Interviewer: The target is a response regulator receiver domain-containing protein: MALIGHQPIASGSSELKGTHILLVEDSWQLGNAMKRLLRLLGADVSGPAATIADAERLIAEDTPDVGIIDINLRDGERSNDLIDRLHELCIPVLVVTGYSTVSLPPGKAEAILTKPVRAETLLATLRPILNRQKER

The starting nanobody, numbered sequentially along its chain, is: QLQLVESGGGLVQAGGSLRLSCTASGRVVIMGWFRQGPGKEREFVARIRIPYGGTYYADSVKGRFTISRDNAKNTLYLQMNSLKSEDTAVYYCAAADYYPGIEPSDYDSWGKGTRVTVSS

Co-folded model of the target and the binder:
């Protein structure tokens, strides 16, 4: 660091720059808060989608790199269908939940996070998921 | 080694449309488009993940440009609609073997470019 007094503090807000994320969350407050966090980290966010139908429309418009799916949607059966579809499309899925335990078939989600989701935990989880696309 | 060949550039009036193509000679994981306007540095336009199809666009082209891929033909497309004079540039196809950012230095292979001129 040749110019310590002039070196800007490294910004974590750009760590998801170049990443397209689908966010599925039916809580207006939580969905908007998560979107703001993801955008602060530099991501382009589709959503928050409050319904599976909206999520499917967003996927059809522009395919995301990763889906962040709240399994606590009011229609939990349809959340599993979306997760299955994303898996079939080879779009990695990160599940978020308000419960301490989640009933989800093994291998369907890349990771499961319990709310509230902190920025550092989200980044640490997303980095390996996004980098798995490099495997040949 | 990996060769990328662009086509589809040309002269078009403002408000018009153009479709660029890029064919890759081998396996790729990320393909994208960059452009370099007169007197400017090369800037990111859009990219797509292979084979998953995840897309990302620069803010300046979002809603006007669409990136897509025909996996069977190993061909990348950029559909450019509602073209503006500031879209005038040489457009370059680029590829990477792993997830890159939006900087030119993140990409390993480059085409020779195809010129797009948007007249007012």
């Amino acid at each position: 660091m040749a110019l310590i007094g002039h070196q800007p503090i490294a910004s974590g807000s750009s760590e998801l720059k170049g990443t397209h994320i689908l966010l599925v969350e039916d809580s207006w407050q939580l969905g908007n808060a998560m979107k703001r966090l993801l955008r602060l980290l530099g991501a382009d966010v589709s959503g928050p989608a409050a319904t599976i139908a909206d999520a499917e429309r967003l996927i059809a418009e522009d395919t995301p790199d990763v889906g962040i799916i709240d399994i606590n949607l009011r229609d939990g059966e349809r959340s599993n269908d979306l997760i299955d579809r994303l898996h079939e499309l080879c779009i990695p899925v990160l599940v978020v939940t308000g419960y301490s335990t989640v009933s989800l078939p093994p291998g369907k989600a890349e990771a499961i996070l319990t709310k509230p989701v902190r920025a550092e935990t989200l980044l640490a989880t997303l980095r390996p998921i996004l980098n798995r696309q490099k495997e040949r | 080694q990996l060769q990328l060949v662009e086509s589809g550039g040309g002269l078009v009036q403002a408000g018009g449309s153009l479709r660029l193509s890029c064919t890759a000679s081998g396996r790729v994981v990320i393909m994208g488009w960059f452009r370099q306007g007169p007197g400017k540095e090369r800037e990111f336009v859009a990219r797509i993940r292979i084979p998953y199809g995840g897309t990302y666009y620069a803010d300046s082209v979002k809603g006007r440009f669409t990136i897509s891929r025909d996996n069977a033909k190993n061909t990348l497309y950029l559909q450019m609609n509602s073209l503006k004079s500031e879209d005038t540039a040489v457009y370059y196809c680029a590829a990477a073997d792993y997830y890159p950012g939006i900087e030119p230095s993140d990409y390993d292979s480059w085409g020779k470019g195809t010129r797009v001129t948007v007249s007012s």

Designer: All structures and binding effects here are computed rather than measured, so they may be mistaken.

Interviewer: What happens with T to N at position 55 and I to R at position 102 of the binder?

Designer: T55 hydrogen bonds through its backbone to target H20 and T63, while I102 rests against target K17. The pair is predicted to weaken binding. The mutant has no reliable pose, though arginine might repel the target's lysine.

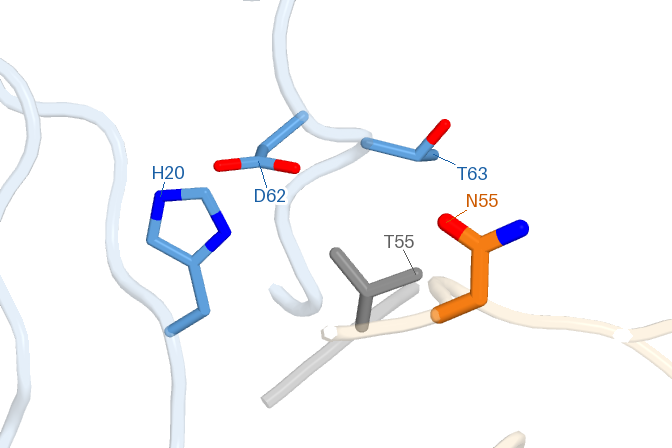
T to N at position 55 beside target H20, D62 and T63, with the old side chain gray, the new one orange and target residues blue. Here and below, any dashes link polar atoms that lie close in one sampled model; the text counts only contacts that most of the models share.

Interviewer: What about Y to R at position 56?

Designer: Y56 lies against target G18, T19 and D44. Predicted affinity decreases. Arginine's placement is uncertain, but this patch seems to prefer an aromatic ring even to a charge that could pair with the aspartate.

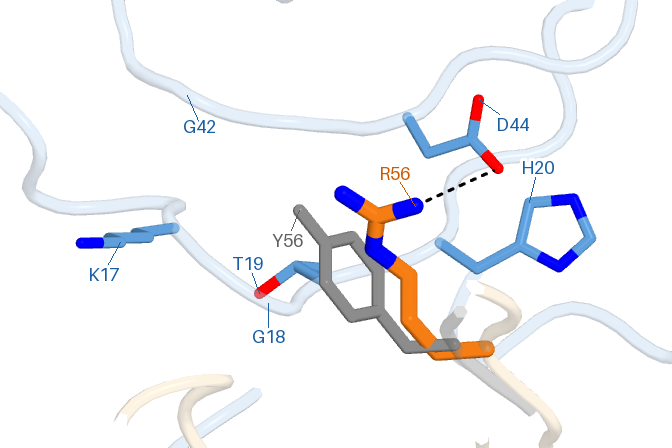
Y to R at position 56, near target G18, T19 and D44.

Interviewer: And Y to T at position 98?

Designer: Y98 leans on target K134. The substitution is predicted to be neutral, so the parent sequence stays. Threonine makes no lasting contact, suggesting that the ring's contact adds little.

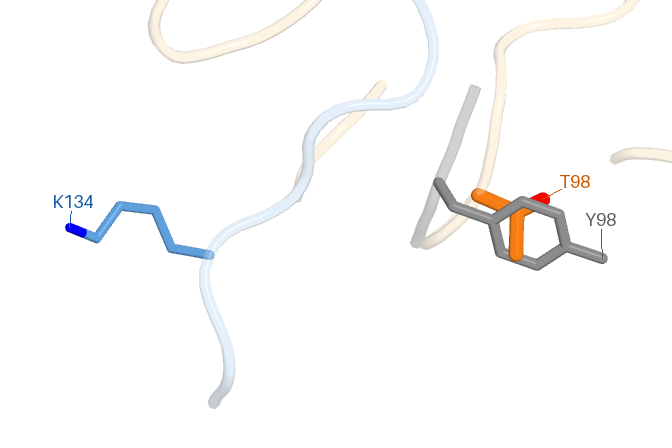
Y to T at position 98, beside target K134.

Interviewer: How does Y to G at position 98 compare?

Designer: This removes the side chain that meets target K134 altogether, and predicted affinity is about unchanged. The pose is unresolved, but the tyrosine again looks dispensable.

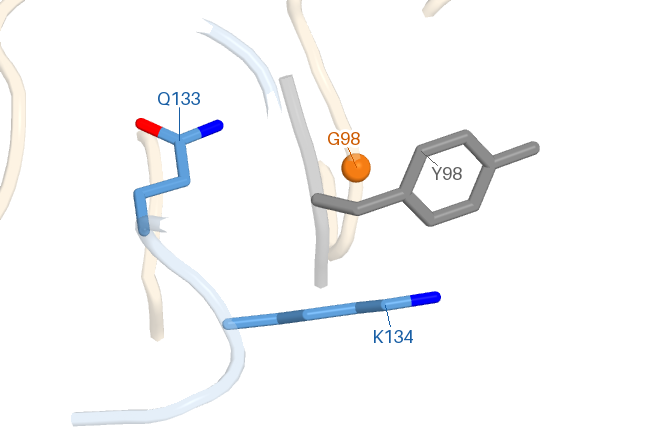
Y to G at position 98, near target Q133 and K134.

Interviewer: Suppose Y to A at position 56 accompanies Y to L at position 98?

Designer: The first tyrosine covers target G18, T19 and D44, and the second meets target K134. This mutant is predicted to be deleterious, with no dependable pose. Given the tolerance at position 98, losing the Y56 ring is the likelier cause.

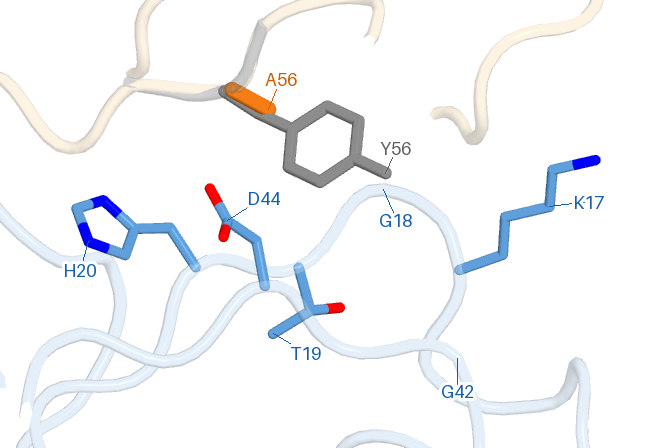
Y to A at position 56, overlaid on the parent pose near target G18, T19 and D44.

Interviewer: What does G to L at both positions 53 and 54 do?

Designer: Both glycines graze target T63, and G54 also brushes target P64 and D65. Predicted affinity decreases. The new contacts are unclear, but two leucines may crowd a turn that runs close to the target.

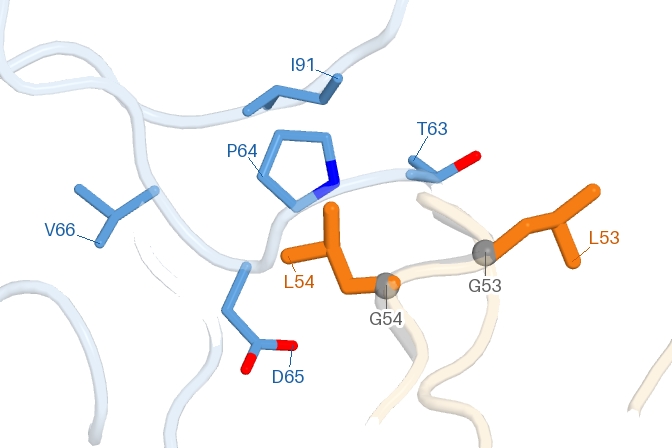
G to L at positions 53 and 54, overlaid on the parent pose near target T63, P64 and D65.

Interviewer: And G to N at position 53 with Y to N at position 56?

Designer: G53 skims target T63, and Y56 sits on target G18, T19 and D44. Together the substitutions are predicted to weaken binding. No clear pose emerges, although a small amide would plausibly cover less of that patch than a ring.

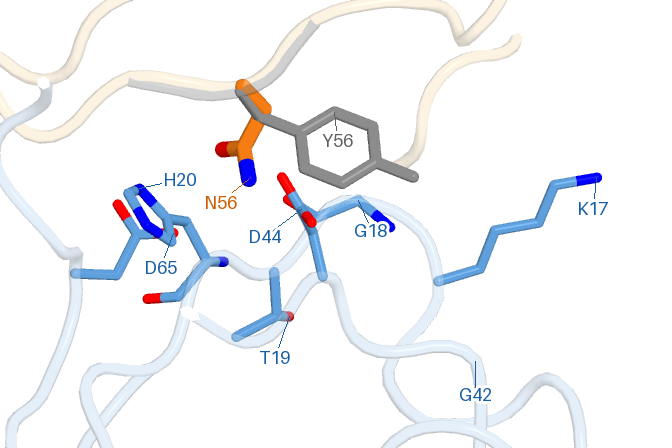
Y to N at position 56, overlaid on the parent pose near target G18, T19 and D44.

Interviewer: How about G to S at position 54 with D to V at position 108?

Designer: G54 lightly meets target T63, P64 and D65, whereas D108 has no regular target partner. The combination is predicted to be deleterious, and its geometry is uncertain. The turn may need glycine's flexibility, or the valine may disturb the binder's own loop.

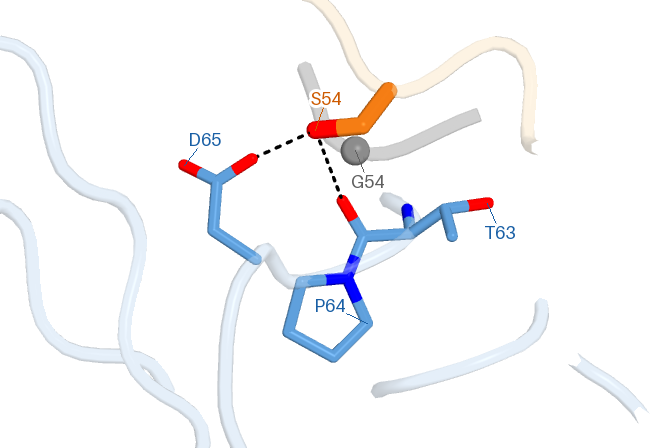
G to S at position 54, beside target T63, P64 and D65.

Interviewer: What follows from Y to F at position 52?

Designer: Y52 contacts target C90 and Q133. Removing its hydroxyl is predicted to be neutral, leaving the starting design as the parent sequence. That group seems unnecessary, though phenylalanine cannot be placed with confidence.

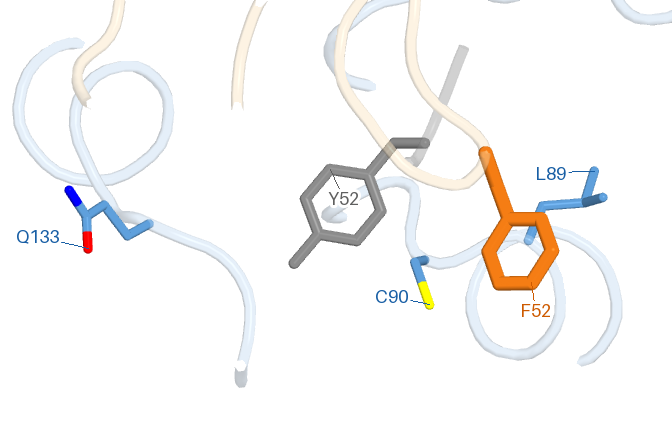
Y to F at position 52, near target L89, C90 and Q133.

Interviewer: What about Y to P at position 99 with P to L at position 100?

Designer: Y99 only grazes target L130, and P100 has no stable contact. Predicted affinity increases greatly, and this becomes the parent sequence. P99 now sits against target N131, and L100 against target L130. Binder R49 gains a hydrogen bond to the target R132 backbone, the binder D97 backbone bonds to target Q133, and binder I102 reaches target G18, while binder Y98 leaves target K134. Moving the proline may reshape the loop and bring leucine onto a hydrophobic spot, but neither substitution can be credited alone.

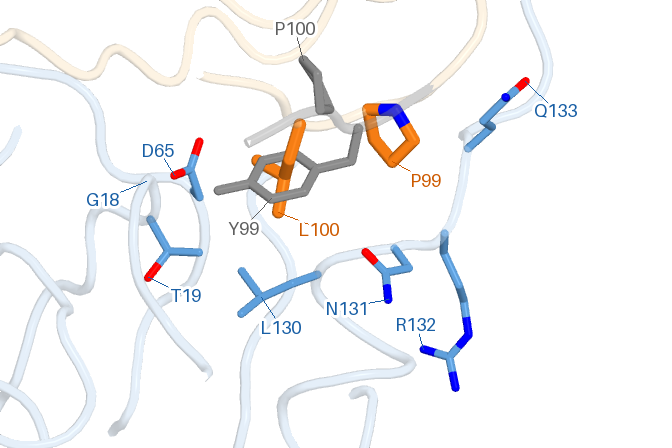
Y to P at position 99 and P to L at position 100, near target L130, N131 and R132.

Interviewer: On that parent, how do R to Y at position 47 and L to Y at position 100 fare?

Designer: R47 forms a salt bridge with target D65 and hydrogen bonds to the target G18 backbone, while L100 meets target L130. The mutant is predicted to be strongly deleterious and lacks a trustworthy pose. Tyrosine cannot supply arginine's charge, and it may be too bulky for leucine's site.

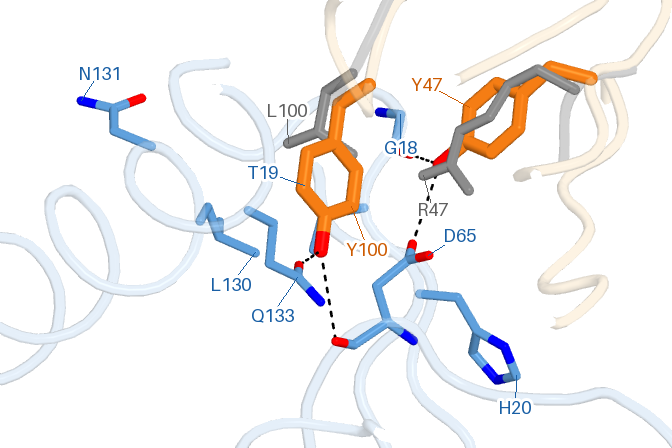
R to Y at position 47 and L to Y at position 100, near target G18, D65 and L130.

Interviewer: And Y to F at position 52 together with G to S at position 53?

Designer: Here Y52 touches target C90 and K134, and G53 brushes target T63. Predicted affinity decreases sharply. F52 lies on target C90 and P92, and S53 still just reaches target T63. Binder Y57 picks up target D62, but binder R49 loses its bond to target R132 and binder I102 leaves target G18. Since phenylalanine is neutral in the earlier parent, serine may be straining the turn.

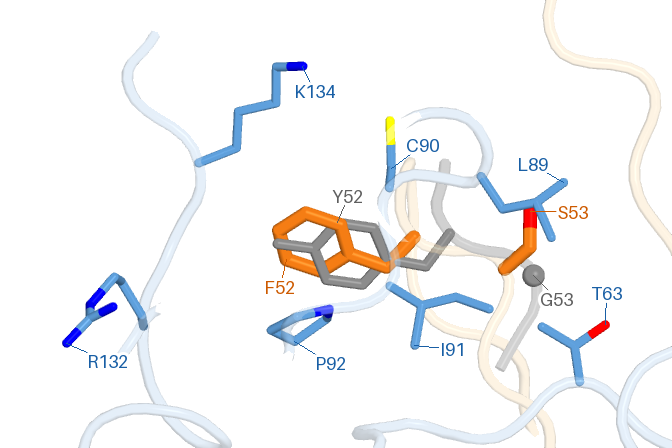
Y to F at position 52 and G to S at position 53, near target T63, C90 and P92.

Interviewer: What of Y to S at position 52 with Y to N at position 98?

Designer: Y52 rests on target C90 and K134, while Y98 now has no consistent partner. The pair is predicted to strengthen binding, and both substitutions enter the parent sequence. S52 keeps the contact with target C90, binder P51 joins it, and N98 stays unengaged. A smaller residue may let the loop settle closer, though the two effects cannot be separated.

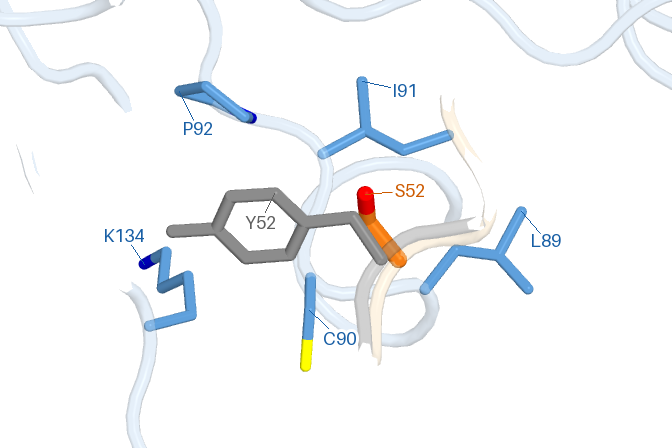
Y to S at position 52, near target C90, P92 and K134.

Interviewer: How do G to S at position 54 and L to R at position 100 compare with that?

Designer: G54 skims target T63, P64 and D65, and L100 nestles against target T19 and L130. These substitutions are predicted to weaken binding greatly. S54 presses on glycine's former neighbors and hydrogen bonds to target D65, but R100 finds no steady partner. Binder R49 and T55 lose hydrogen bonds to the target backbone at L130 and T63, respectively. The lost hydrophobic packing and bonds probably outweigh anything serine adds.

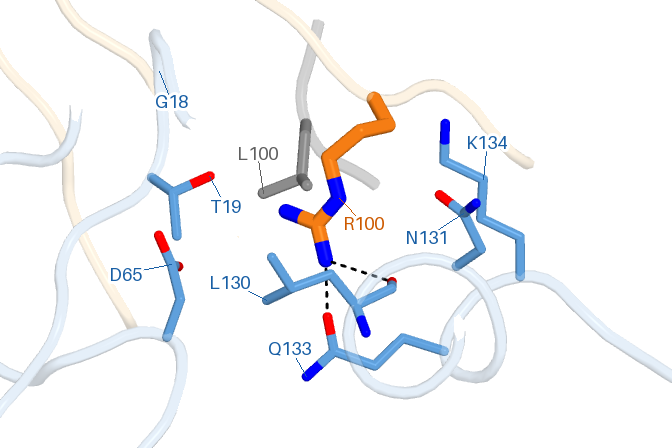
L to R at position 100, near target T19, D65 and L130.

Interviewer: And Y to G at position 56 with P to E at position 99?

Designer: Y56 covers target G18, T19 and D44, while P99 touches target N131 and Q133. There is a large decrease in predicted affinity. No pose is well defined, but losing both a ring's packing and proline's rigidity could explain it.

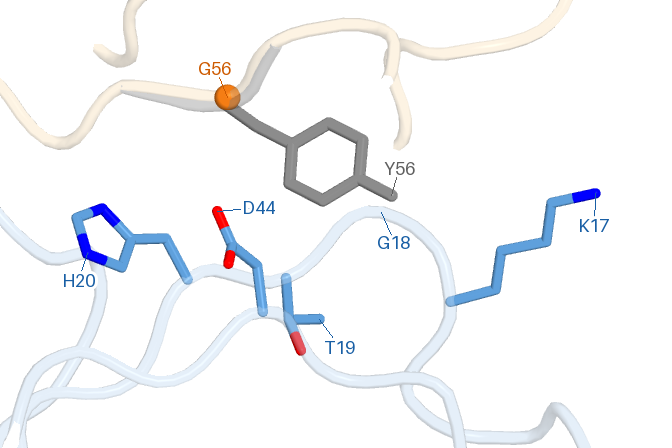
Y to G at position 56, overlaid on the parent pose near target G18, T19 and D44.

Interviewer: What happens with R to E at position 49 and L to V at position 100?

Designer: R49 lies against target D65 and hydrogen bonds to the target backbone at L130 and R132. L100 contacts target T19 and L130. The mutant is predicted to be highly deleterious, and its placement is uncertain. Glutamate probably repels the aspartate, and valine may fall short of leucine's reach.

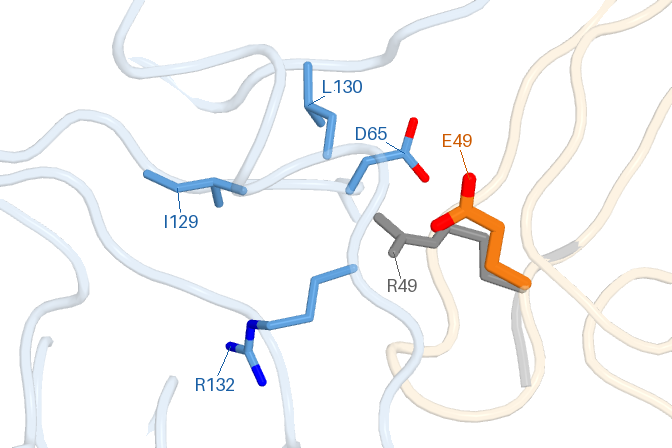
R to E at position 49, overlaid on the parent pose near target D65, L130 and R132.

Interviewer: What about V to S at position 28?

Designer: V28 has no persistent contact with the target. The substitution is predicted to be beneficial and is carried forward. S28 makes none either, and binder V29 loses its contact with target Q133, so the contacts do not explain the gain.

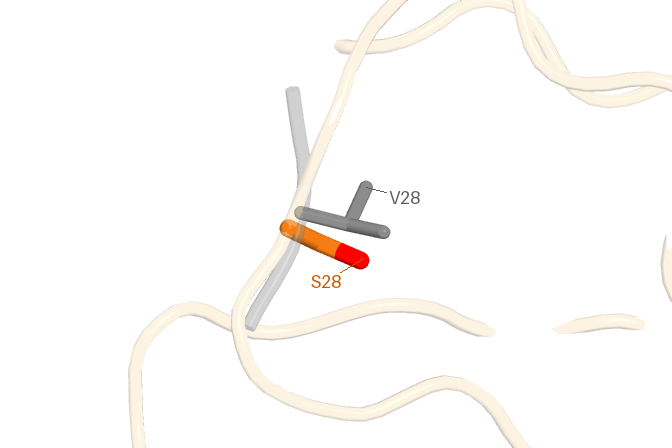
V to S at position 28, with no target residue close enough to draw.

Interviewer: Which design ranks highest overall?

Designer: The one carrying S28, S52, N98, P99 and L100 has a confidently modelled interface and far higher predicted affinity than the start: QLQLVESGGGLVQAGGSLRLSCTASGRSVIMGWFRQGPGKEREFVARIRIPSGGTYYADSVKGRFTISRDNAKNTLYLQMNSLKSEDTAVYYCAAADNPLGIEPSDYDSWGKGTRVTVSS

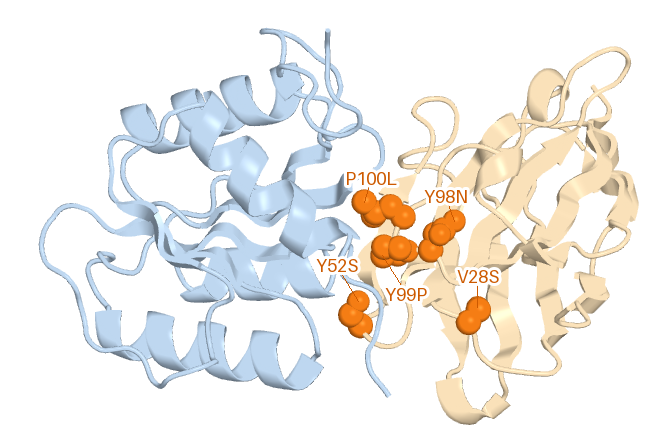
The final complex, with the target pale blue, the binder pale orange and side chains that differ from the start as orange spheres.

Interviewer: What does this target want from a binder?

Designer: The predictions favor positive charges facing its aspartates, with binder R47 and R49 on target D65 and binder K62 on target D44. They favor an aromatic Y56 over target G18 and T19, and the T55 backbone bonded to target H20 and T63. The binder's P99 and L100 pair brings the largest gain, setting a rigid residue and an aliphatic one against target N131 and L130, while hydrophobic I102 covers target K17 and G18. A small S52 fits beside target C90, and binder position 98 accepts varied residues.

Although the evidence comes mostly from paired substitutions, the predictions argue against replacing the binder's glycines at 53 and 54, removing the Y56 ring, giving up either interface arginine, or trading L100 for a charged, aromatic or shorter side chain.